The target was a DUF1517 domain-containing protein from green plants, or possibly one domain of it. Its site combined an exposed strand with neighboring helices and loops.

Target sequence: MLALAASNALRNATGRGGFGDGLSAGGDSISVVKIQVGLLGSARALQKDLERIADKADTSSPDGLHFVLSETALALLRNPEYCVYGYAASKVCRGPEQAEETFNDYSIDERGKFEKETLVNVNARRRAETVGVDPAADTNDYILVTIIAAADGGVKMPDITDANDLKTALKRLGAVRVEALQAVEVLWTPQEDGDVLTQTELLRDYPILVNL

The starting minibinder had 72 residues: RRRRMMVFRAFRDPDGDFWQFTLSEDDDDDVVVDLKVSLNEDSDPETVRRDLARFRREAEEWAELMRRRRRR

The two are predicted to dock like this:
């Protein structure tokens, strides 16, 4: 399970690789953050940029983690017209055990949404696309991007109430220093060009999103 | 064309080793798993073997979830 591998790495990184030789973030704080952005489905060029970012980061190093995080945040910041829903959460944890628990909670929540979507909505989505128009006025399609990151220090996210709050959150995320970054997870849905995520499906599966 | 990425995950373990996987879908709707590990020279081989086996299993569990979506 992804959460188990990330949890083990977080727990041990602060005990071994993060010793206080100038790479520590001061004290034993580790922050875990989650940002979710609902994009208009017309943002296909942005989606391709995100895919390119991950492909270019195939060199396995701390720089690779930072490259994915910073470039993803920048790509979203450069395309605010496509960012129509937002959510952010964070916790400043006292040590690696609490950070591990928090990262697992965020990751497990997102995996649970994938499992639920698979069981309940697959046939309905295919039929709505085939018919072309849902009488309930779900005429747009959406892409959801979820970013989860763990970093040394006290990185907090604002409550998202508007586009400026999302911009602030993305800037804080992109400002995380390479030596502080411990883990990154990025999820995309839907992943296929022919699939749609309707507004109804988006808000049903992600009720915490705020309209920007 | 390019594969569509569905999941990217990367982390640094306490030995400084770097772990990454990507789940993507190719043009035939097959789920492709790509694993990368960058090991330093001081990594313990038995720990690496155990962690690699666990990491592969986790990536395949995600891949199986994605494949079930396709069969529906």
């Amino acid at each position: 399970m992804l959460a188990l591998a990330a949890s083990n790495a977080l727990r041990n990184a602060t005990g071994r690789g993060g010793f206080g030789d100038g790479l520590s973030a001061g004290g034993d704080s580790i922050s875990v953050v989650k940002i979710q952005v609902g994009l208009l489905g017309s943002a296909r060029a942005l989606q391709k940029d995100l895919e390119r970012i991950a492909d270019k980061a195939d060199t396995s190093s701390p720089d690779g983690l930072h490259f994915v995080l910073s470039e993803t945040a920048l790509a979203l910041l450069r395309n605010p017209e496509y960012c129509v829903y937002g959510y952010a959460a964070s916790k400043v944890c006292r040590g690696p055990e609490q950070a591990e628990e928090t990262f697992n909670d965020y990751s497990i929540d997102e995996r649970g949404k994938f499992e639920k979507e698979t069981l309940v909505n697959v046939n309905a989505r295919r039929r709505a696309e085939t018919v072309g128009v849902d009488p309930a006025a779900d005429t747009n399609d959406y892409i959801l991007v979820t970013i989860i990151a763990a970093a040394d220090g006290g990185v907090k996210m604002p409550d998202i109430t508007d586009a400026n709050d999302l911009k602030t959150a993305l800037k804080r995320l992109g400002a995380v220093r390479v030596e502080a970054l411990q883990a990154v997870e990025v999820l995309w849905t839907p992943q296929e060009d022919g699939d749609v995520l309707t507004q109804t499906e988006l808000l049903r599966d992600y009720p915490i999103l705020v309209n920007l | 064309r390019r594969r569509r990425m569905m999941v990217f995950r990367a982390f640094r373990d306490p030995d400084g080793d770097f772990w990454q996987f990507t789940l993507s879908e190719d043009d035939d709707d097959d789920v492709v798993v790509d694993l990368k590990v960058s090991l330093n020279e001081d990594s313990d081989p038995e720990t690496v073997r155990r962690d690699l086996a666990r990491f592969r299993r986790e990536a395949e569990e995600w891949a199986e979830l994605m494949r079930r979506r396709r069969r529906r």

All structures and binding outcomes here came from prediction, and none was measured. The starting design could not be placed on the target with confidence. Each round made replacements in the best design so far and was compared with it.

Round one put alanine in place of the binder's Val7 and isoleucine in place of Asp13, and predicted binding deteriorated. Both positions lay in the first strand. Neither design had a reliable pose, so contacts could not explain the decline. The starting design was kept.

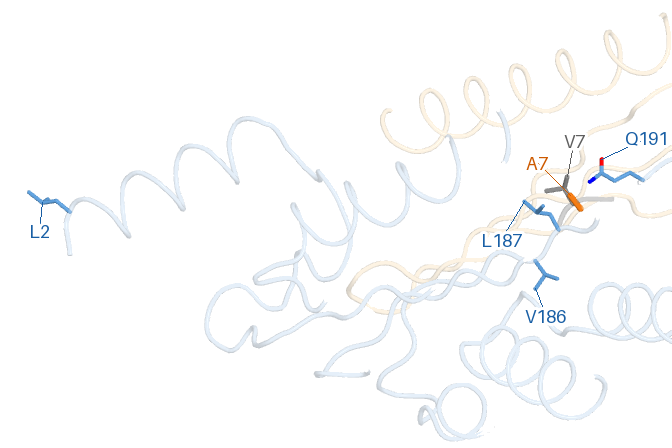
Alanine in place of Val7 near target Val186 and Leu187, with the old side chain gray, the new one orange and target residues blue. Each close-up shows one of several predicted models, with close polar atoms joined by dashes; the text counts only contacts that most of the models share.

Following a replacement with valine in place of Leu65, the target was predicted to be bound far better. A confident pose emerged, with Val65 in the binder's helix resting against target Arg111 and Glu115. The shorter side chain may have let the helix settle against the nonpolar stems of these charged residues, though there was no reliable earlier pose to compare. Val65 was carried forward.

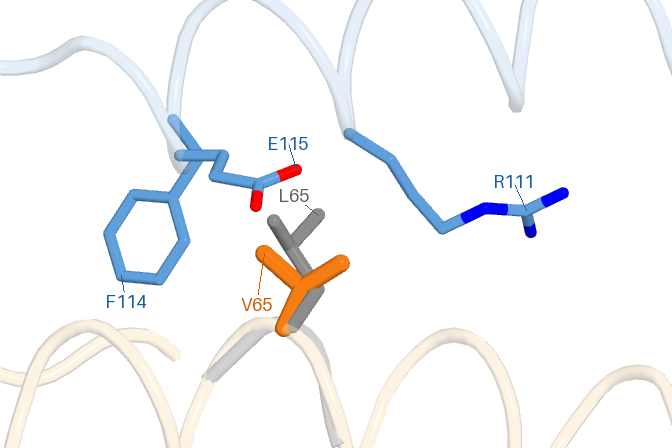
Valine in place of Leu65 beside target Arg111, Phe114 and Glu115, with the old binder laid onto the new pose.

Valine in place of Leu35, together with histidine in place of Arg54, strongly disfavored binding in the model. Leu35, in the binder's third strand, had made no consistent target contact, while Arg54 in the helix had formed a salt bridge with target Glu100. The variant had no dependable pose. Histidine is shorter and mostly uncharged, but a disturbed fold around position 35 could also have been responsible. Both were discarded.

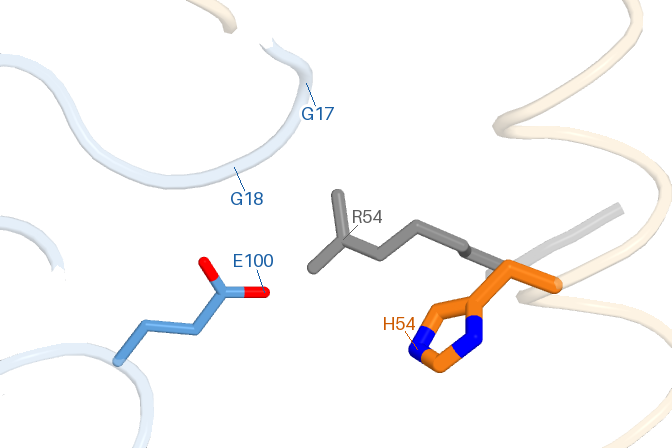
Histidine in place of Arg54 near target Glu100, with the variant laid onto the earlier pose.

The expected effect on affinity of lysine in place of Phe18 was highly detrimental. From the binder's second strand, the ring had covered target Thr59, Ser61, Pro62 and Leu65. With lysine, the model could no longer place the binder confidently. This uncharged patch probably suited a broad nonpolar face and offered nothing to offset a buried charge. Phe18 stayed.

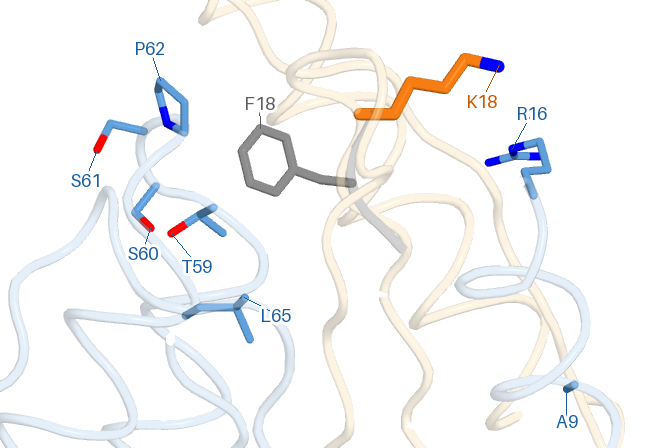
Lysine in place of Phe18 beside target Thr59, Ser60, Ser61, Pro62 and Leu65.

With methionine in place of Arg69, predicted binding deteriorated sharply. This helix arginine had lain against target Phe114 and Glu115, hydrogen bonded to the backbone of Phe114 and formed a salt bridge with Glu117. Methionine touched Phe114 and Thr118 but could supply neither polar interaction, which likely contributed to the loss. Elsewhere, binder Arg3 and Asp51 lost their salt bridges to target Glu201 and Arg11. Arg69 was retained.

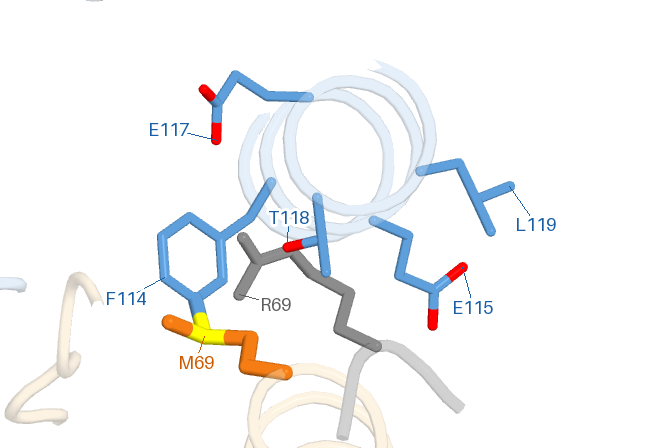
Methionine in place of Arg69 beside target Phe114, Glu115, Glu117 and Thr118.

After aspartate went in place of Met5 and histidine in place of Phe18, the target was expected to be bound far less well. Met5, in the binder's opening loop, had nestled against target Phe114 and Thr189, while Phe18 had covered the patch around Pro62. No trustworthy pose remained. Each replacement made a nonpolar contact more polar, so either could have done the damage, and neither was kept.

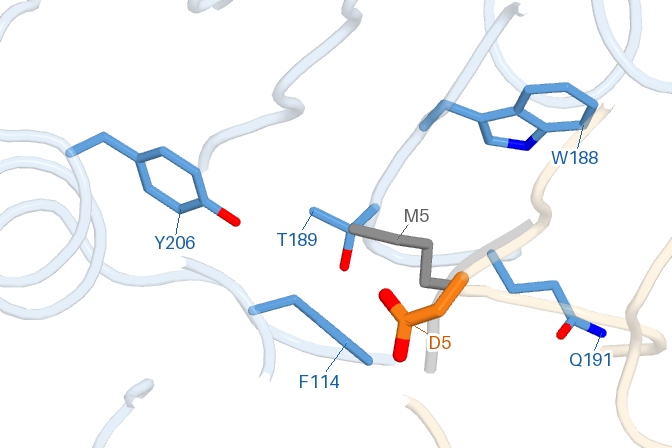
Aspartate in place of Met5 near target Phe114 and Thr189, with the variant laid onto the earlier pose.

Lysine in place of Met6, along with glutamine in place of Arg12, favored binding in the prediction. Both sat in the binder's first strand. Lys6 kept methionine's backbone hydrogen bond and packing with target Trp188, gave up its contact with Gln191 and added a salt bridge to Glu51. Gln12 kept the backbone pairing with target Gln182 but lost arginine's contacts with Leu65, Glu179 and Leu181.

The pose shifted as well. Binder Met5, Val7 and Ala10 gained packing on target Leu187, Glu185 and Thr59, respectively, and binder Arg9 was no longer close to the like-charged target Arg111. The gain may have reflected a better-seated strand and could not be assigned to either replacement alone. Both were carried forward.

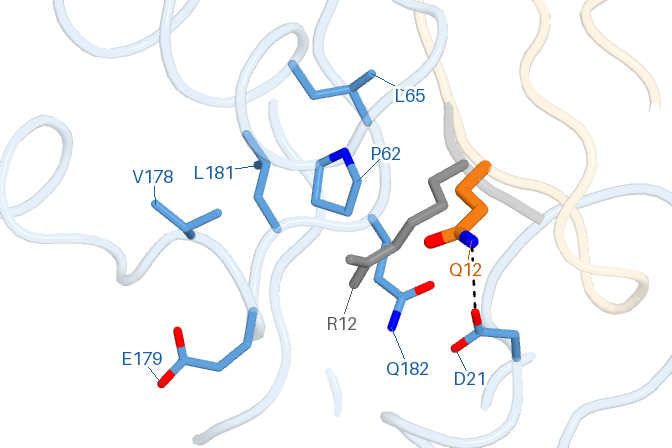
Glutamine in place of Arg12 near target Leu65, Glu179, Leu181 and Gln182.

For tyrosine in place of Arg50, the predicted effect on affinity was severely detrimental. Neither side chain at this helix position made lasting contact with the target, so local contacts did not explain it. The pose moved, however. Binder Phe55 met target Leu10, while binder Arg3 and Lys6 lost their salt bridges to Glu117 and Glu51, and Met5 left Phe114. Arg50 remained.

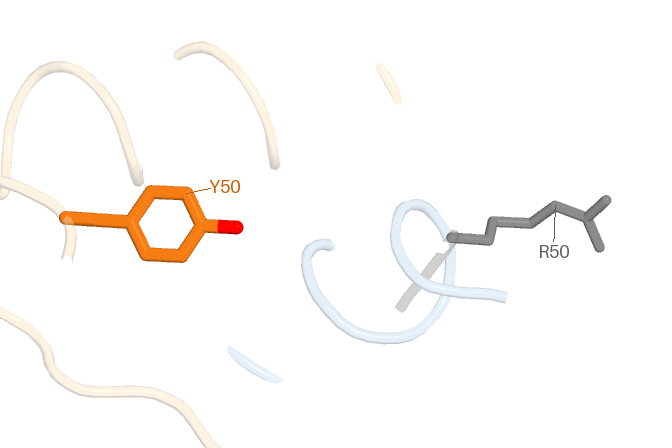
Tyrosine in place of Arg50, with the old binder laid onto the new pose and no target residue near enough to draw.

Modelled binding fell steeply with lysine in place of Ala10 and leucine in place of Arg69. Ala10, in the first strand, had paired with the backbone of target Val184 and tucked its methyl group against Thr59 and Leu65. The variant could not be positioned reliably. Lysine may have been too large for that space, and leucine could not reproduce arginine's polar bonds to target Phe114 and Glu117. Both were dropped.

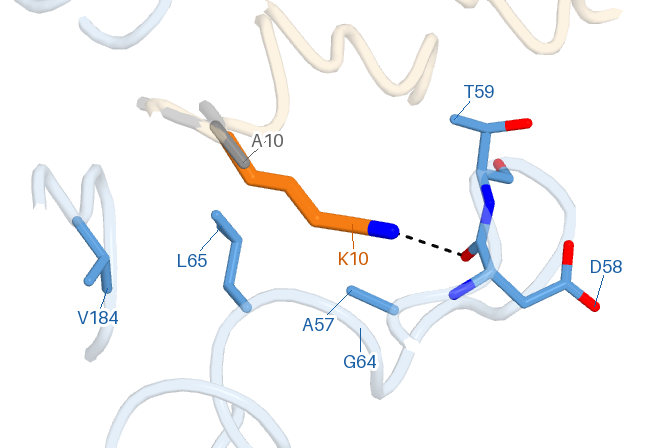
Lysine in place of Ala10 near target Thr59, Leu65 and Val184.

With aspartate in place of Phe11 and tyrosine in place of Pro14, the target was predicted to be bound less well. Asp11, in the first strand, still met target Ala183, though a carboxylate is a poorer partner for a methyl group than a ring is. In the following loop, proline had only grazed target Arg16, Gly17 and Gly18, whereas tyrosine lay against Thr14. The pose shifted, and binder Arg9 lost its hydrogen bond to target Ser107. Neither replacement was adopted.

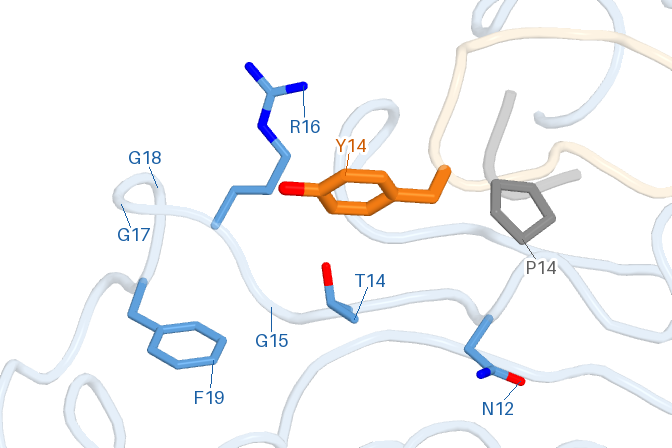
Tyrosine in place of Pro14 near target Thr14, Arg16, Gly17 and Gly18.

Glycine in place of Ser24 had an essentially neutral influence on predicted binding. Both residues, in the binder's second strand, merely brushed target Gln191, suggesting that the serine hydroxyl contributed little. The best design so far kept Ser24.

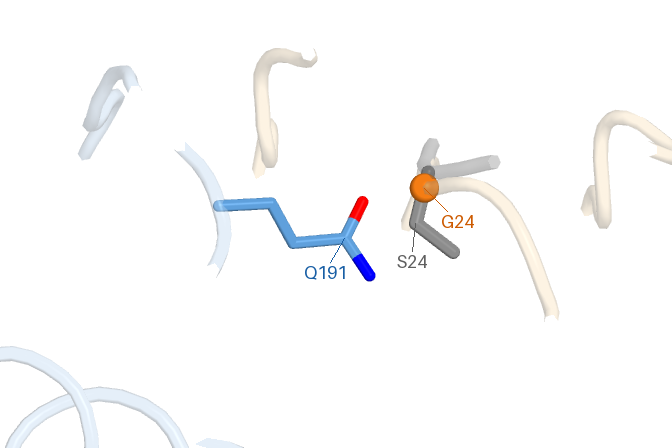
Glycine in place of Ser24 beside target Gln191.

The computed effect on affinity of valine in place of Phe18 and alanine in place of Arg69 was detrimental. Val18 still touched target Thr59, Ser61 and Leu65 but no longer reached Ser60 or Pro62. Ala69 lay against target Phe114 and Thr118 without arginine's hydrogen bond or salt bridge. The decline was milder than with methionine alone at position 69, although the parent design differed. Unlike the variants with lysine or histidine at position 18, this one held a pose, consistent with a nonpolar preference there. It was set aside.

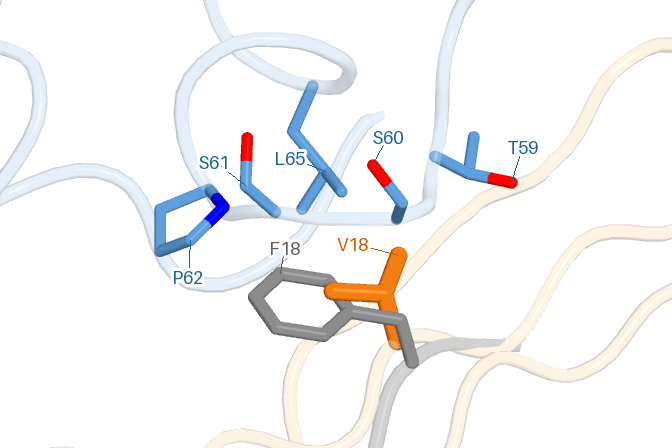
Valine in place of Phe18 beside target Thr59, Ser60, Ser61, Pro62 and Leu65.

Predicted binding improved with asparagine in place of Asp51. In the current pose, this helix aspartate had no stable target contact, and asparagine only skimmed target Ala5. Farther along the helix, however, binder Glu61 gained packing on target Arg111, and Trp62 and Val65 on Phe114. Removing the charge may have helped indirectly by letting the helix sit closer. Asn51 was carried forward.

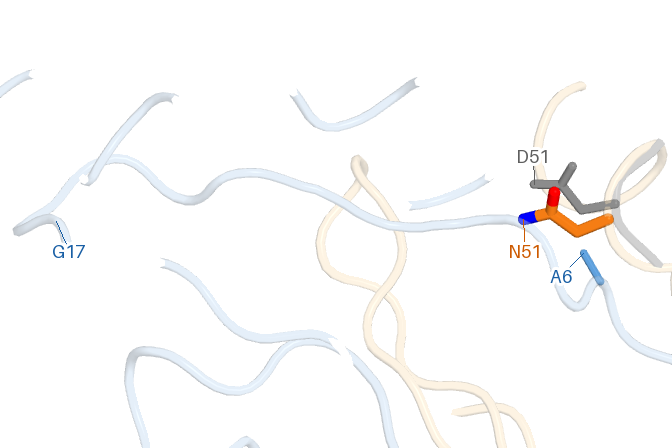
Asparagine in place of Asp51 near target Ala6 and Gly17.

With lysine in place of Arg4 and phenylalanine in place of Glu25, the target was expected to be bound better. In the opening loop, Lys4 preserved arginine's hydrogen bonds to target Thr189 and Gln191 and its salt bridge with Glu192, but lost its bonds to Asp195. Phe25, in the second strand, kept glutamate's backbone hydrogen bond to target Gln191. No new contact explained the gain, though removing a negative charge near this acidic target loop might have helped. Both were kept.

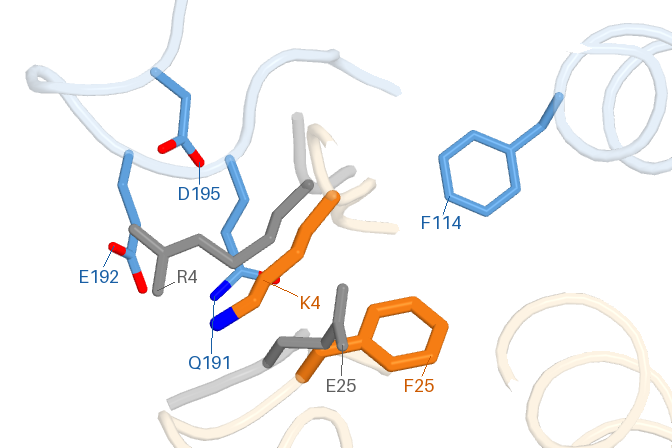
Lysine in place of Arg4 and phenylalanine in place of Glu25, with target Gln191, Glu192 and Asp195.

Isoleucine in place of Phe8, combined with alanine in place of Glu61, heavily disfavored modelled binding. Phe8, in the first strand, had paired with the backbone of target Val186 and set its ring against Ala54 and Val68. Glu61, in the helix, had leaned on target Arg111. The variant had no convincing pose. Both side chains became smaller and may have left gaps, but their effects could not be separated. Neither was kept.

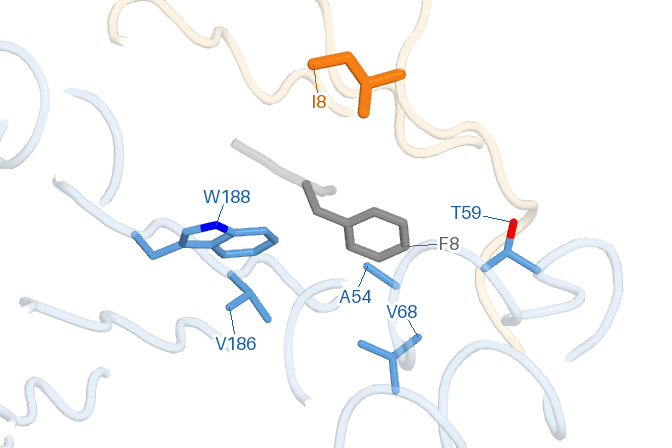
Isoleucine in place of Phe8 near target Ala54, Val68 and Val186, with the variant laid onto the earlier pose.

The best design overall carried Lys4, Lys6, Gln12, Phe25, Asn51 and Val65. It had a confident modelled interface and was predicted to bind far better than the start.

Final sequence: RRRKMKVFRAFQDPDGDFWQFTLSFDDDDDVVVDLKVSLNEDSDPETVRRNLARFRREAEEWAEVMRRRRRR

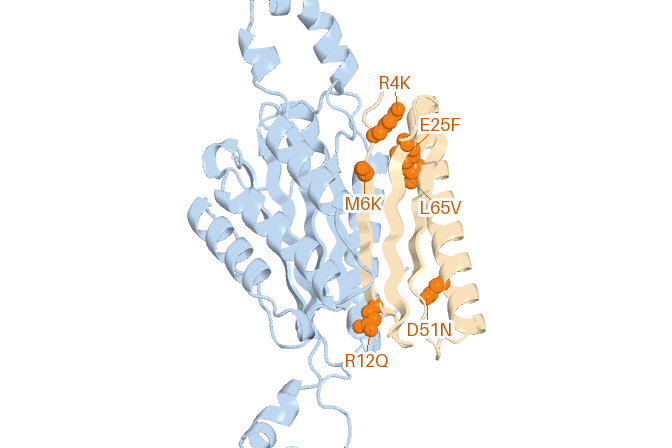
The final complex, with the target pale blue, the binder pale orange and side chains that differ from the start as orange spheres.

For this target, the predictions favored a binder strand whose positions 6, 8, 10 and 12 paired through their backbones with target Trp188, Val186, Val184 and Gln182. Nonpolar side chains surrounded that pairing, with binder Phe18 over the target's Pro62 patch, Phe8 against Ala54 and Val68, a small Ala10 by Thr59 and Leu65, and Met5 against Phe114. Of these, only Phe18 was tested alone.

On the binder's helix, the predictions favored a compact valine at position 65, beside Trp62 and facing target Arg111 and Phe114, and a neutral asparagine at 51. Positive side chains suited the acidic rim, with binder Arg69 reaching target Glu117 and the basic opening loop meeting Glu192, Asp195 and Asp205. The changes to avoid were placing charge on the nonpolar contacts, shrinking the aromatic residues, removing Arg69's polar bonds, and assuming that a residue without target contacts, such as Arg50, was free to vary.